The binder, a nanobody, covers a surface of loops and helices on an HTH cro/C1-type domain-containing protein from Eubacteriales. All structures and outcomes described here are model predictions, and none has been measured experimentally.

Target sequence: MPKEQIVCRRLKGLMAENDITVQNLSKKMGISEELLEQKINGGCDWLFVETMFIVKEFGFSEVKEVFPELY

Starting nanobody: QVQLQESGGGLVQAGGSLRLSCAASGRTSSIDAMGWFRQAPGKEREFVATIQLEFDYTYYTDSVKGRFTISRDNAKNTVYLQMNSLKPDDTAVYYCAAETEGRLRPSSAEDYAYWGQGTQVTVSS

The two are predicted to dock like this:
């Protein structure tokens, strides 16, 4: 059964507001731009540690503050 | 390897409560999340709830939100499913499962590497 593709719209907004590109974020995370774009657009599942890295990078503490669509 | 054993199933009247337990043994340090699935006769196995053991991140399918609570013991070897306000539609075999890849939202059966044998929950009207 195919999984629902979930676009991370809150994260996209935070990136735009802070002038953070996929290139910038993928470099900090240590993954390819292509893989990060897939995860943001719902084409590949997130690992928990990846979401927590991003949450802390934007100064938050909980996954739902950056990834409400995944709840 | 990891072994999972469910317990706590049974017969209960609608509106009642049950608490399921799932004890993990073996290489339990490899488990990142534990969850519950259920399968009613003639239906596909469906996701119910999961808990990420390190950070207690929880996720529930919509039909059980507000009624079911997943939790764990301090040793991280046992997870519980507290089922309140039970409905006849909750009748199913409930399966415990363990996820070892660290996925954020392991809501598909394919995400889980280890499975228990199931415990029957029957909710009478």
């Amino acid at each position: 059964m195919p999984k629902e593709q979930i676009v991370c719209r809150r994260l996209k907004g935070l990136m735009a507001e802070n002038d953070i590109t996929v290139q910038n974020l993928s470099k900090k995370m240590g993954i390819s731009e292509e893989l990060l774009e897939q995860k943001i657009n719902g084409g590949c599942d997130w690992l928990f540690v990846e979401t927590m890295f991003i949450v802390k990078e934007f100064g938050f503490s909980e996954v739902k503050e950056v990834f409400p669509e995944l709840y | 390897q990891v072994q999972l054993q469910e317990s706590g199933g049974g017969l209960v009247q609608a509106g009642g409560s049950l608490r399921l337990s799932c004890a993990a043994s073996g290489r339990t340090s490899s488990i990142d999340a534990m969850g519950w699935f259920r399968q009613a006769p003639g239906k596909e196995r469906e996701f119910v709830a999961t808990i990420q053991l390190e950070f207690d991140y929880t996720y529930y399918t919509d039909s059980v939100k507000g009624r079911f609570t997943i939790s764990r013991d301090n040793a991280k070897n046992t997870v519980y499913l507290q089922m309140n306000s039970l409905k006849p539609d909750d009748t199913a075999v409930y399966y415990c499962a363990a996820e070892t890849e660290g996925r954020l939202r392991p809501s598909s059966a394919e995400d889980y590497a280890y499975w228990g044998q199931g415990t029957q929950v029957t909710v009478s009207s």

On the target, Lys3, Glu4, Ile6, Asp45, Trp46, Leu47 and Tyr71 lie in loops, while Phe48, Thr51 and Leu70 lie in helices. Numbering is sequential along each chain and follows no antibody scheme. Each trial makes substitutions in the incumbent, the best design so far, and is compared with it. The first incumbent is the starting nanobody, which the model cannot place on the target with confidence.

## Trial 1: position 57

Tyr57→Leu, in the binder's CDR2, reduces predicted binding. An aliphatic side chain replaces the aromatic ring, but neither design docks convincingly, so contacts cannot explain the difference. Tyr57 stays.

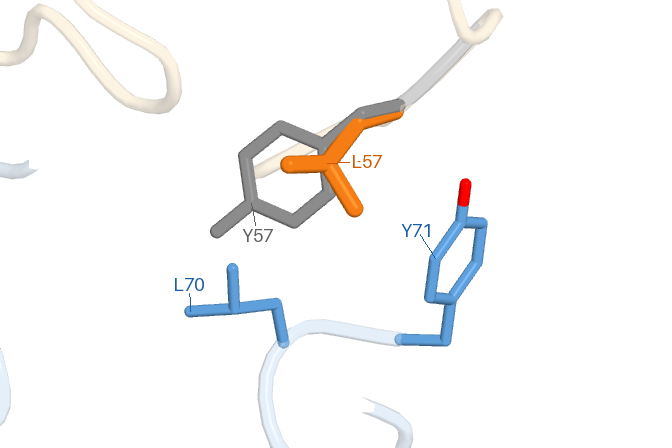
Tyr57→Leu near target Leu70 and Tyr71, with the old binder laid onto the new pose, the old side chain gray, the new one orange and target residues blue. Dashes in these pictures mark polar contacts in a single prediction; the text goes by what most predictions agree on, which may be fewer bonds.

## Trial 2: position 57

Tyr57→Trp gives a predicted loss. The larger ring system leaves the binder's placement uncertain, with no dependable contacts to interpret, and the starting design remains the incumbent.

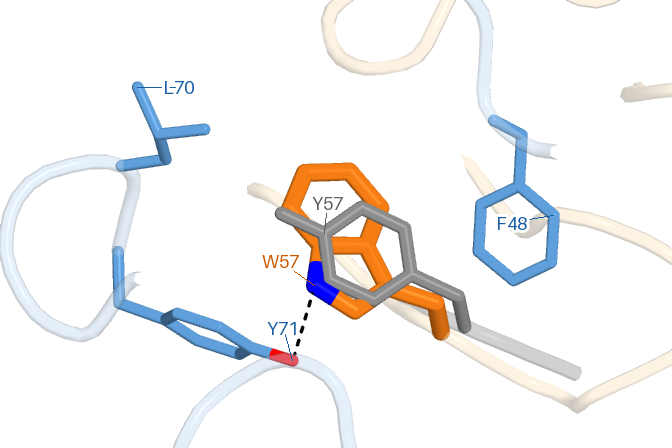
Tyr57→Trp with target Phe48, Leu70 and Tyr71.

## Trial 3: positions 57 and 105

With Tyr57→Glu/Arg105→Val, predicted binding is reduced. CDR2 acquires a negative charge and CDR3 loses a positive one. No reliable binding mode emerges, the two effects cannot be separated, and both substitutions are dropped.

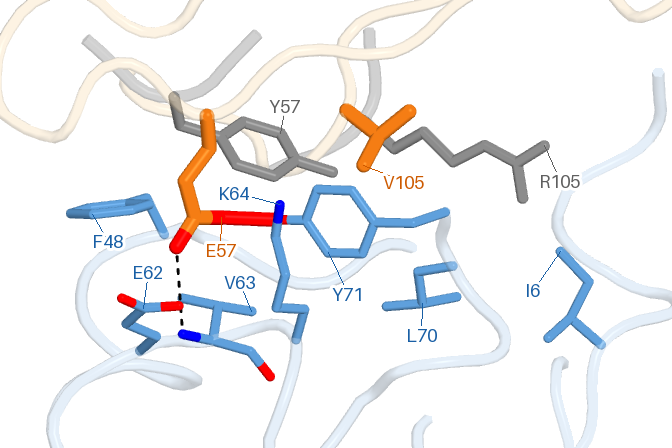
Tyr57→Glu/Arg105→Val with target residues including Ile6, Phe48, Leu70 and Tyr71.

## Trial 4: position 104

Leu104→Val, in CDR3, improves predicted binding, and the complex now has a well-defined arrangement. Val104 forms a backbone-to-backbone hydrogen bond with target Trp46 and packs against Trp46, Leu47, Phe48, Leu70 and Tyr71. Valine is shorter than leucine and favors an extended backbone, which may let it fit this hydrophobic patch while the main chains pair. The variant becomes the incumbent.

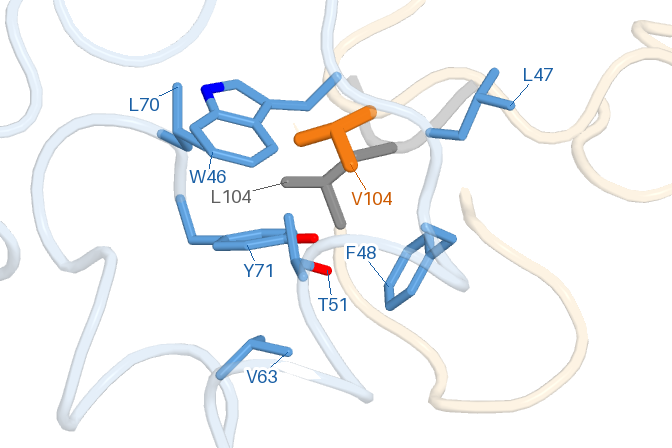
Leu104→Val among target residues including Trp46, Leu47, Phe48 and Leu70.

## Trial 5: position 111

Asp111→Arg, in CDR3, brings a predicted loss. Asp111 forms a salt bridge with target Lys3, although it also lies near the like-charged Asp45. With arginine, the docking becomes uncertain, suggesting that attraction to Lys3 matters more than relief from Asp45. Asp111 is retained.

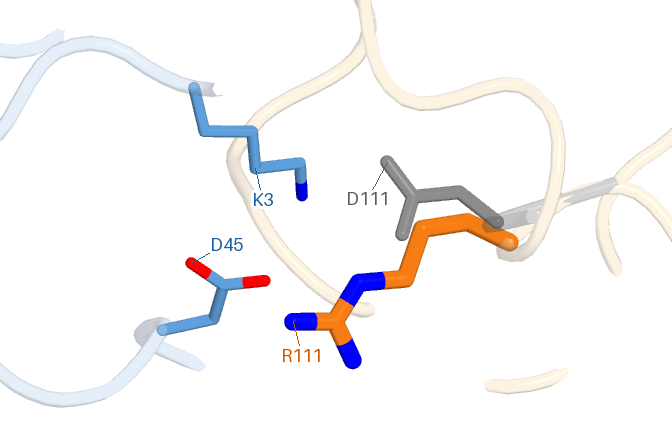
Asp111→Arg, laid onto the earlier design's pose, with target Lys3 and Asp45.

## Trial 6: positions 107 and 108

Predicted binding is reduced by Ser107→Gly/Ser108→Glu. Both CDR3 serines only graze target Lys3, yet the variant has no dependable placement. Glycine may loosen the loop, but these light contacts do not show which substitution is responsible. Neither is kept.

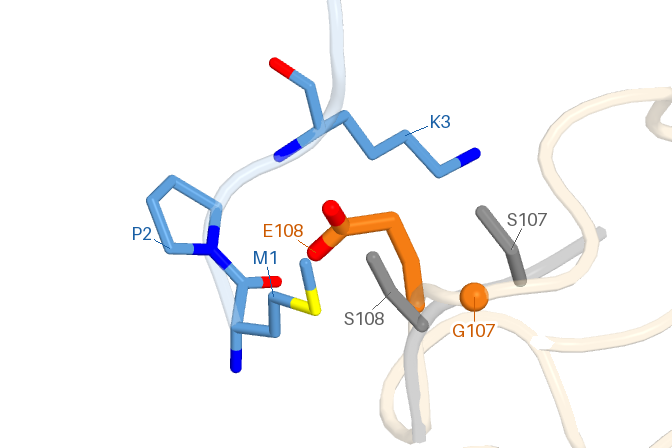
Ser107→Gly/Ser108→Glu, laid onto the earlier design's pose, with target Met1, Pro2 and Lys3.

## Trial 7: position 108

Ser108→Leu yields a predicted gain and is carried forward. Where serine brushes target Lys3, leucine packs against it. Lysine's hydrocarbon stem can accommodate a nonpolar neighbor, though this comparison does not establish that the added packing causes the gain.

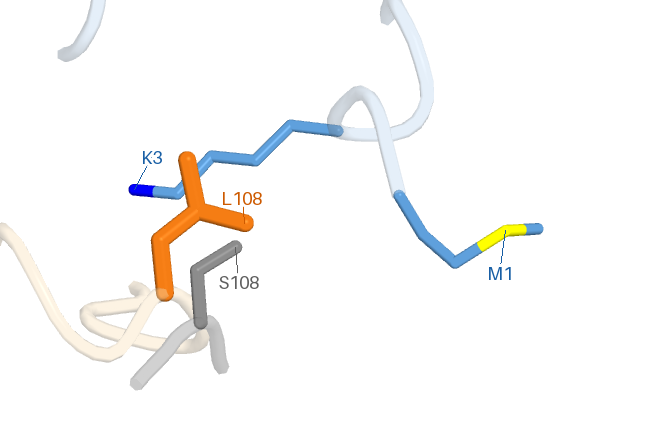
Ser108→Leu with target Met1 and Lys3.

## Trial 8: position 52

Gln52→Ser, in CDR2, greatly reduces predicted binding. Gln52 makes only marginal contact with target Phe48, yet the serine variant cannot be placed reliably. That contact hardly explains so large a loss, and the longer glutamine may also support the neighboring binder loops. Gln52 stays.

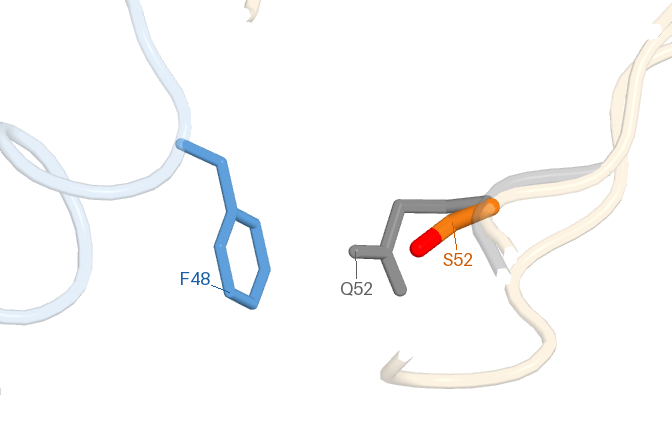
Gln52→Ser, laid onto the earlier design's pose, with target Phe48.

## Trial 9: positions 57 and 107

Tyr57→Phe/Ser107→Thr improves predicted binding. Lacking the hydroxyl, Phe57 still rests against target Phe48, Val63 and Tyr71 but no longer against Lys64. Thr107, like serine, just reaches Lys3. Elsewhere, binder Tyr59 and Arg105 gain hydrogen bonds to the backbone of target Leu70. The binder may be seated better, but neither substitution can be credited alone. Both enter the incumbent.

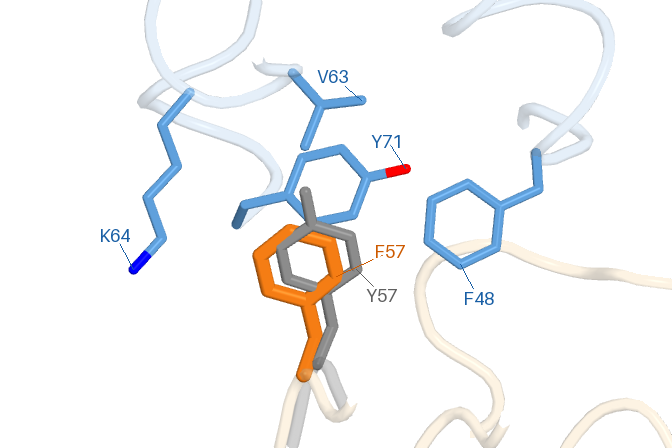
Tyr57→Phe with target Phe48, Val63, Lys64 and Tyr71.

## Trial 10: position 104

A predicted loss follows Val104→Ile. Isoleucine preserves the main-chain bond to target Trp46 and the packing on Trp46, Phe48 and Leu70, but exchanges Leu47 and Tyr71 for Thr51 and Val63. Binder Tyr59 also loses its hydrogen bond to Leu70. Both residues are β-branched, so the extra carbon probably shifts the fit in a tight site. Val104 is retained.

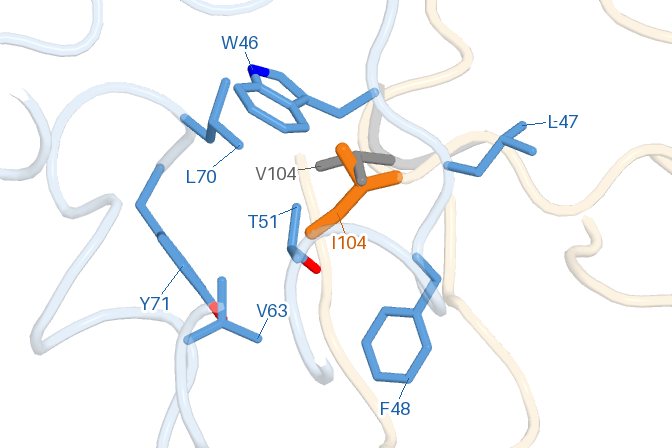
Val104→Ile with target residues including Trp46, Leu47, Thr51 and Val63.

## Trial 11: positions 55 and 101

Phe55→Leu/Glu101→Arg reduces predicted binding. In CDR2, Leu55 packs on target Phe48 as phenylalanine does, and in CDR3, residue 101 only skims Leu47 with either charge. The hydrogen bond from binder Tyr59 to Leu70 disappears, but the contacts do not trace the loss to either substitution. The incumbent stands.

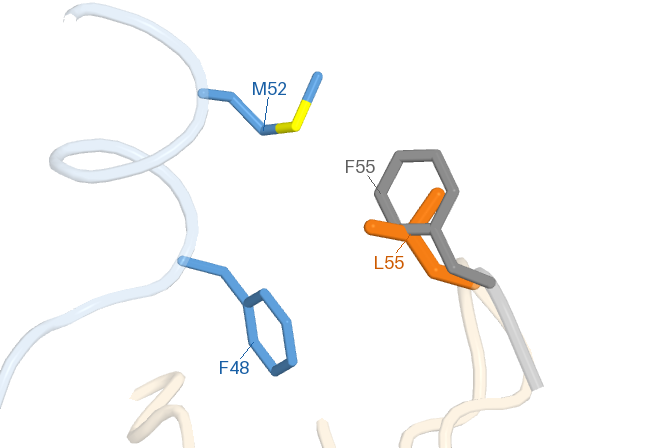
Phe55→Leu with target Phe48 and Met52.

## Trial 12: position 111

Asp111→Lys causes a large predicted loss and is discarded. The salt bridge partner of target Lys3 is removed, and the complex is no longer well defined. As with arginine, a positive side chain here probably repels Lys3, and nearby Asp45 does not appear to compensate.

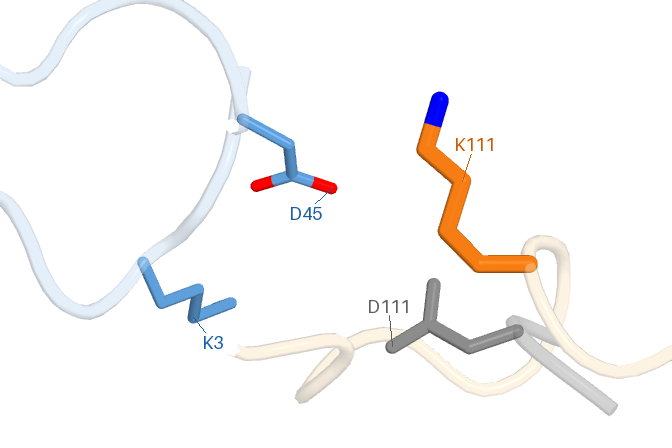
Asp111→Lys with target Lys3 and Asp45.

## Trial 13: position 108

Leu108→Gly leaves predicted binding essentially unchanged. Packing on target Lys3 dwindles to a light touch, and binder Arg105 loses its backbone hydrogen bond to that residue. Leucine's packing therefore seems dispensable in this design, and it may not explain the earlier advantage over serine. With no gain from glycine, Leu108 stays.

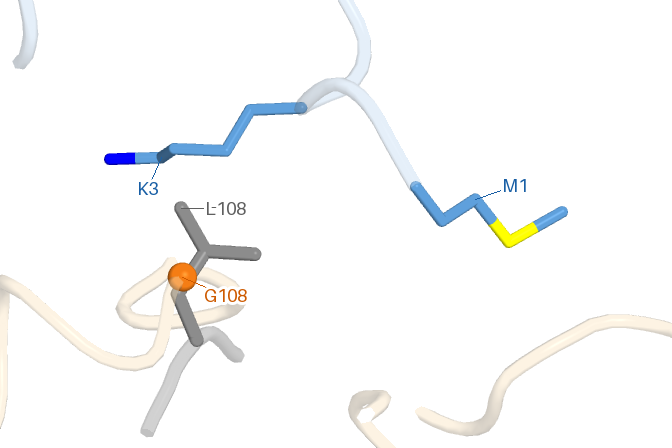
Leu108→Gly with target Met1 and Lys3.

## Trial 14: position 59

With Tyr59→Val, in CDR2, predicted binding is improved. The tyrosine's hydrogen bond to the backbone of target Leu70 is lost, and valine makes no consistent target contact. Binder Phe57 moves its packing from Val63 to Leu70, Arg105 gains a salt bridge with target Glu4, and Val104 loses contact with Tyr71. Removing the bulky ring may let its neighbors settle more favorably, and the lost hydrogen bond is apparently not essential. Val59 joins the incumbent.

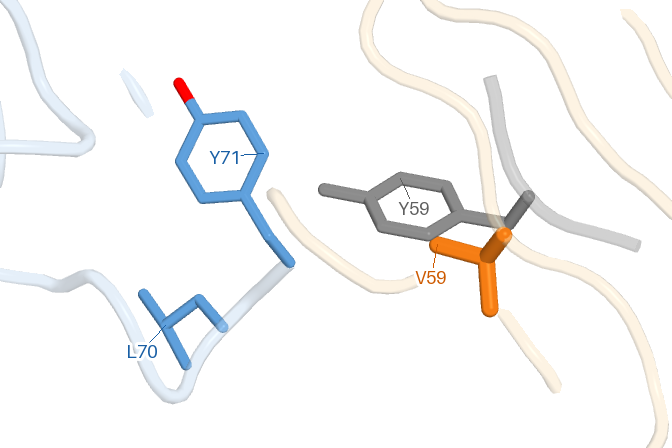
Tyr59→Val with target Leu70 and Tyr71.

## Trial 15: position 103

Arg103→Ile, in CDR3, sharply reduces predicted binding. Arg103 forms a salt bridge with target Asp45 while lying near the like-charged Lys3. Isoleucine cannot make that ion pair, and the binder's placement becomes uncertain, so the bridge likely outweighs the repulsion. Arg103 is kept.

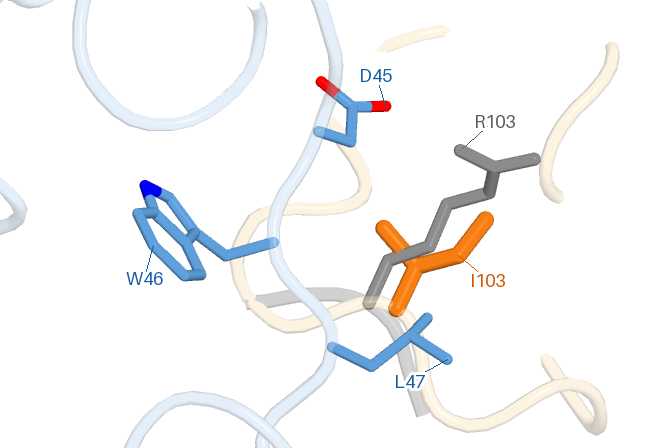
Arg103→Ile, laid onto the earlier design's pose, with target Asp45, Trp46 and Leu47.

## Trial 16: position 104

Val104→Leu, which restores the starting residue, produces a large predicted loss. The backbone bond to target Trp46 survives, as does packing on Trp46, Phe48 and Leu70. However, contact with Leu47 is lost, as it is with isoleucine, and binder Phe57 comes away from Phe48. The larger side chain seems to disturb the fit around this patch, and Val104 remains.

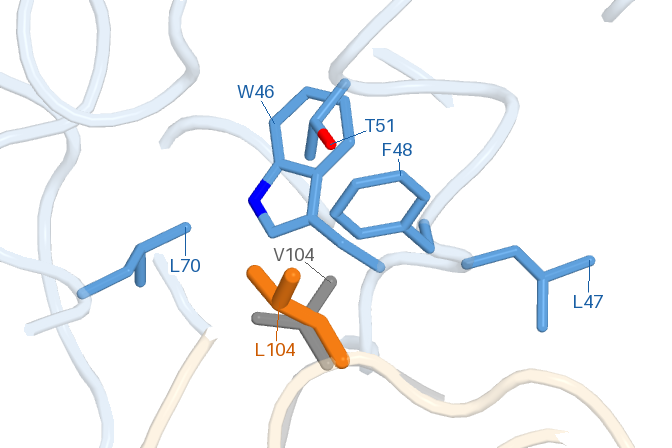
Val104→Leu with target Trp46, Leu47, Phe48, Thr51 and Leu70.

## Trial 17: positions 55 and 111

Phe55→Val/Asp111→Glu gives a predicted gain. Val55 continues to pack on target Phe48, and Glu111 keeps both the salt bridge with Lys3 and the proximity to Asp45. A smaller hydrophobic group or a longer acid might fit better, but the unchanged partners do not reveal which matters. Both substitutions are carried forward.

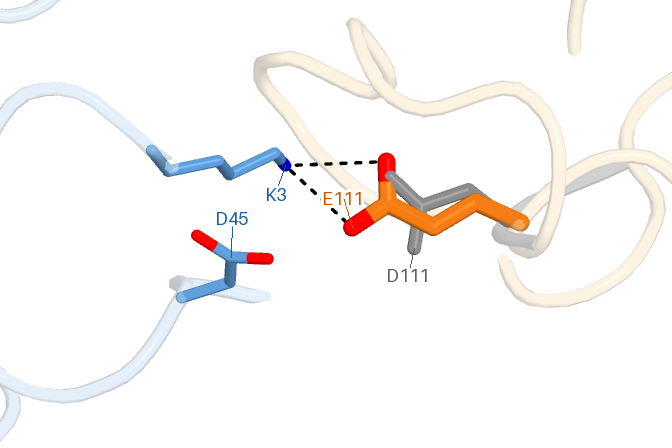
Asp111→Glu with target Lys3 and Asp45.

## Trial 18: positions 57 and 103

Predicted binding is reduced with Phe57→Tyr/Arg103→Ile. Tyr57 maintains packing on target Phe48, Leu70 and Tyr71 and adds a hydrogen bond to the Leu70 backbone. Ile103 lies against Asp45 without the salt bridge. Because Arg103→Ile alone is unfavorable in trial 15, it is the likelier cause, and the hydroxyl's own effect is unresolved. The pair is rejected.

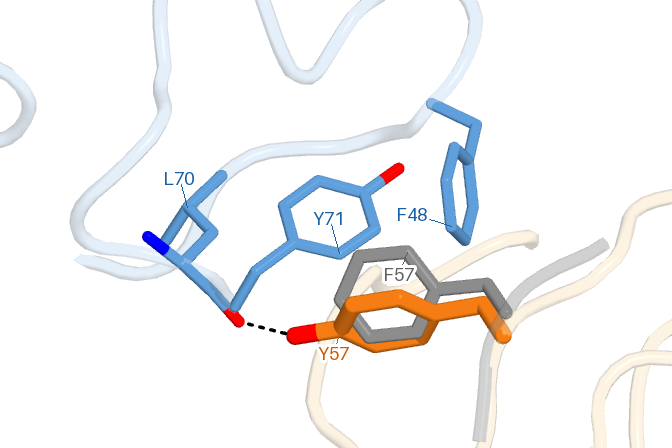
Phe57→Tyr with target Phe48, Leu70 and Tyr71.

## Trial 19: position 107

Thr107→Ala leads to a large predicted loss. Threonine has only glancing contact with target Lys3, which does not explain why the alanine variant fails to dock convincingly. Serine and threonine both occur in well-defined complexes, whereas the glycine and alanine variants lack one, so a hydroxyl may help shape CDR3. Thr107 is retained.

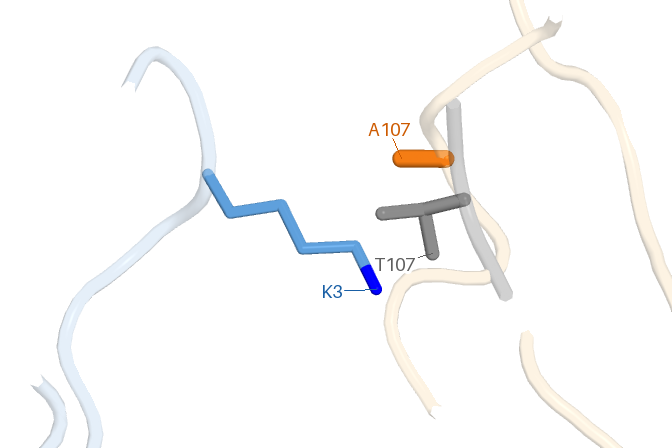
Thr107→Ala, laid onto the earlier design's pose, with target Lys3.

## The resulting design

The best design overall is that of trial 17, which carries Phe55→Val/Tyr57→Phe/Tyr59→Val/Leu104→Val/Ser107→Thr/Ser108→Leu/Asp111→Glu. Its predicted binding is greatly improved over the start, and its interface is modelled with confidence.

Final nanobody: QVQLQESGGGLVQAGGSLRLSCAASGRTSSIDAMGWFRQAPGKEREFVATIQLEVDFTVYTDSVKGRFTISRDNAKNTVYLQMNSLKPDDTAVYYCAAETEGRVRPTLAEEYAYWGQGTQVTVSS

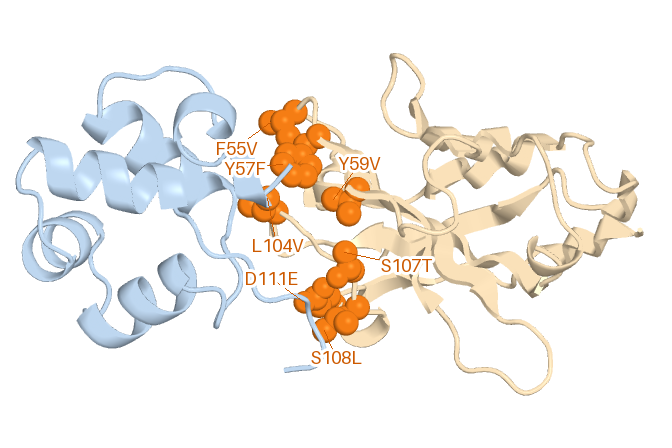
The whole final complex, with the target pale blue, the binder pale orange and the side chains that differ from the start as orange spheres.

## What the predictions favor

The predictions favor a CDR3 that pairs its backbone with the target's, Gly102 with Phe48 and Val104 with Trp46. Position 104 calls for a compact hydrophobic side chain: valine packs on target Trp46, Leu47, Phe48 and Leu70, and both isoleucine and leucine reduce predicted binding. Next to it, binder Arg105 packs on Ile6 and Leu70 and hydrogen-bonds to Lys3 and the Leu70 backbone, although it is never substituted alone.

CDR2 covers the same hydrophobic patch, with Gln52, Val55 and Phe57 all against target Phe48 and the Phe57 ring also reaching Leu70 and Tyr71. Valine is preferred to tyrosine at binder position 59, despite making no lasting contact.

The target's charged loop residues favor complementary partners: arginine at binder position 103 for Asp45, and an acid at 111 for Lys3. Position 108 accepts leucine or glycine about equally. The substitutions to avoid are a positive charge at 111, a nonpolar replacement for Arg103, a larger residue at 104, and the shortening of Gln52 or Thr107, both of which matter more to predicted binding than their modest contacts suggest.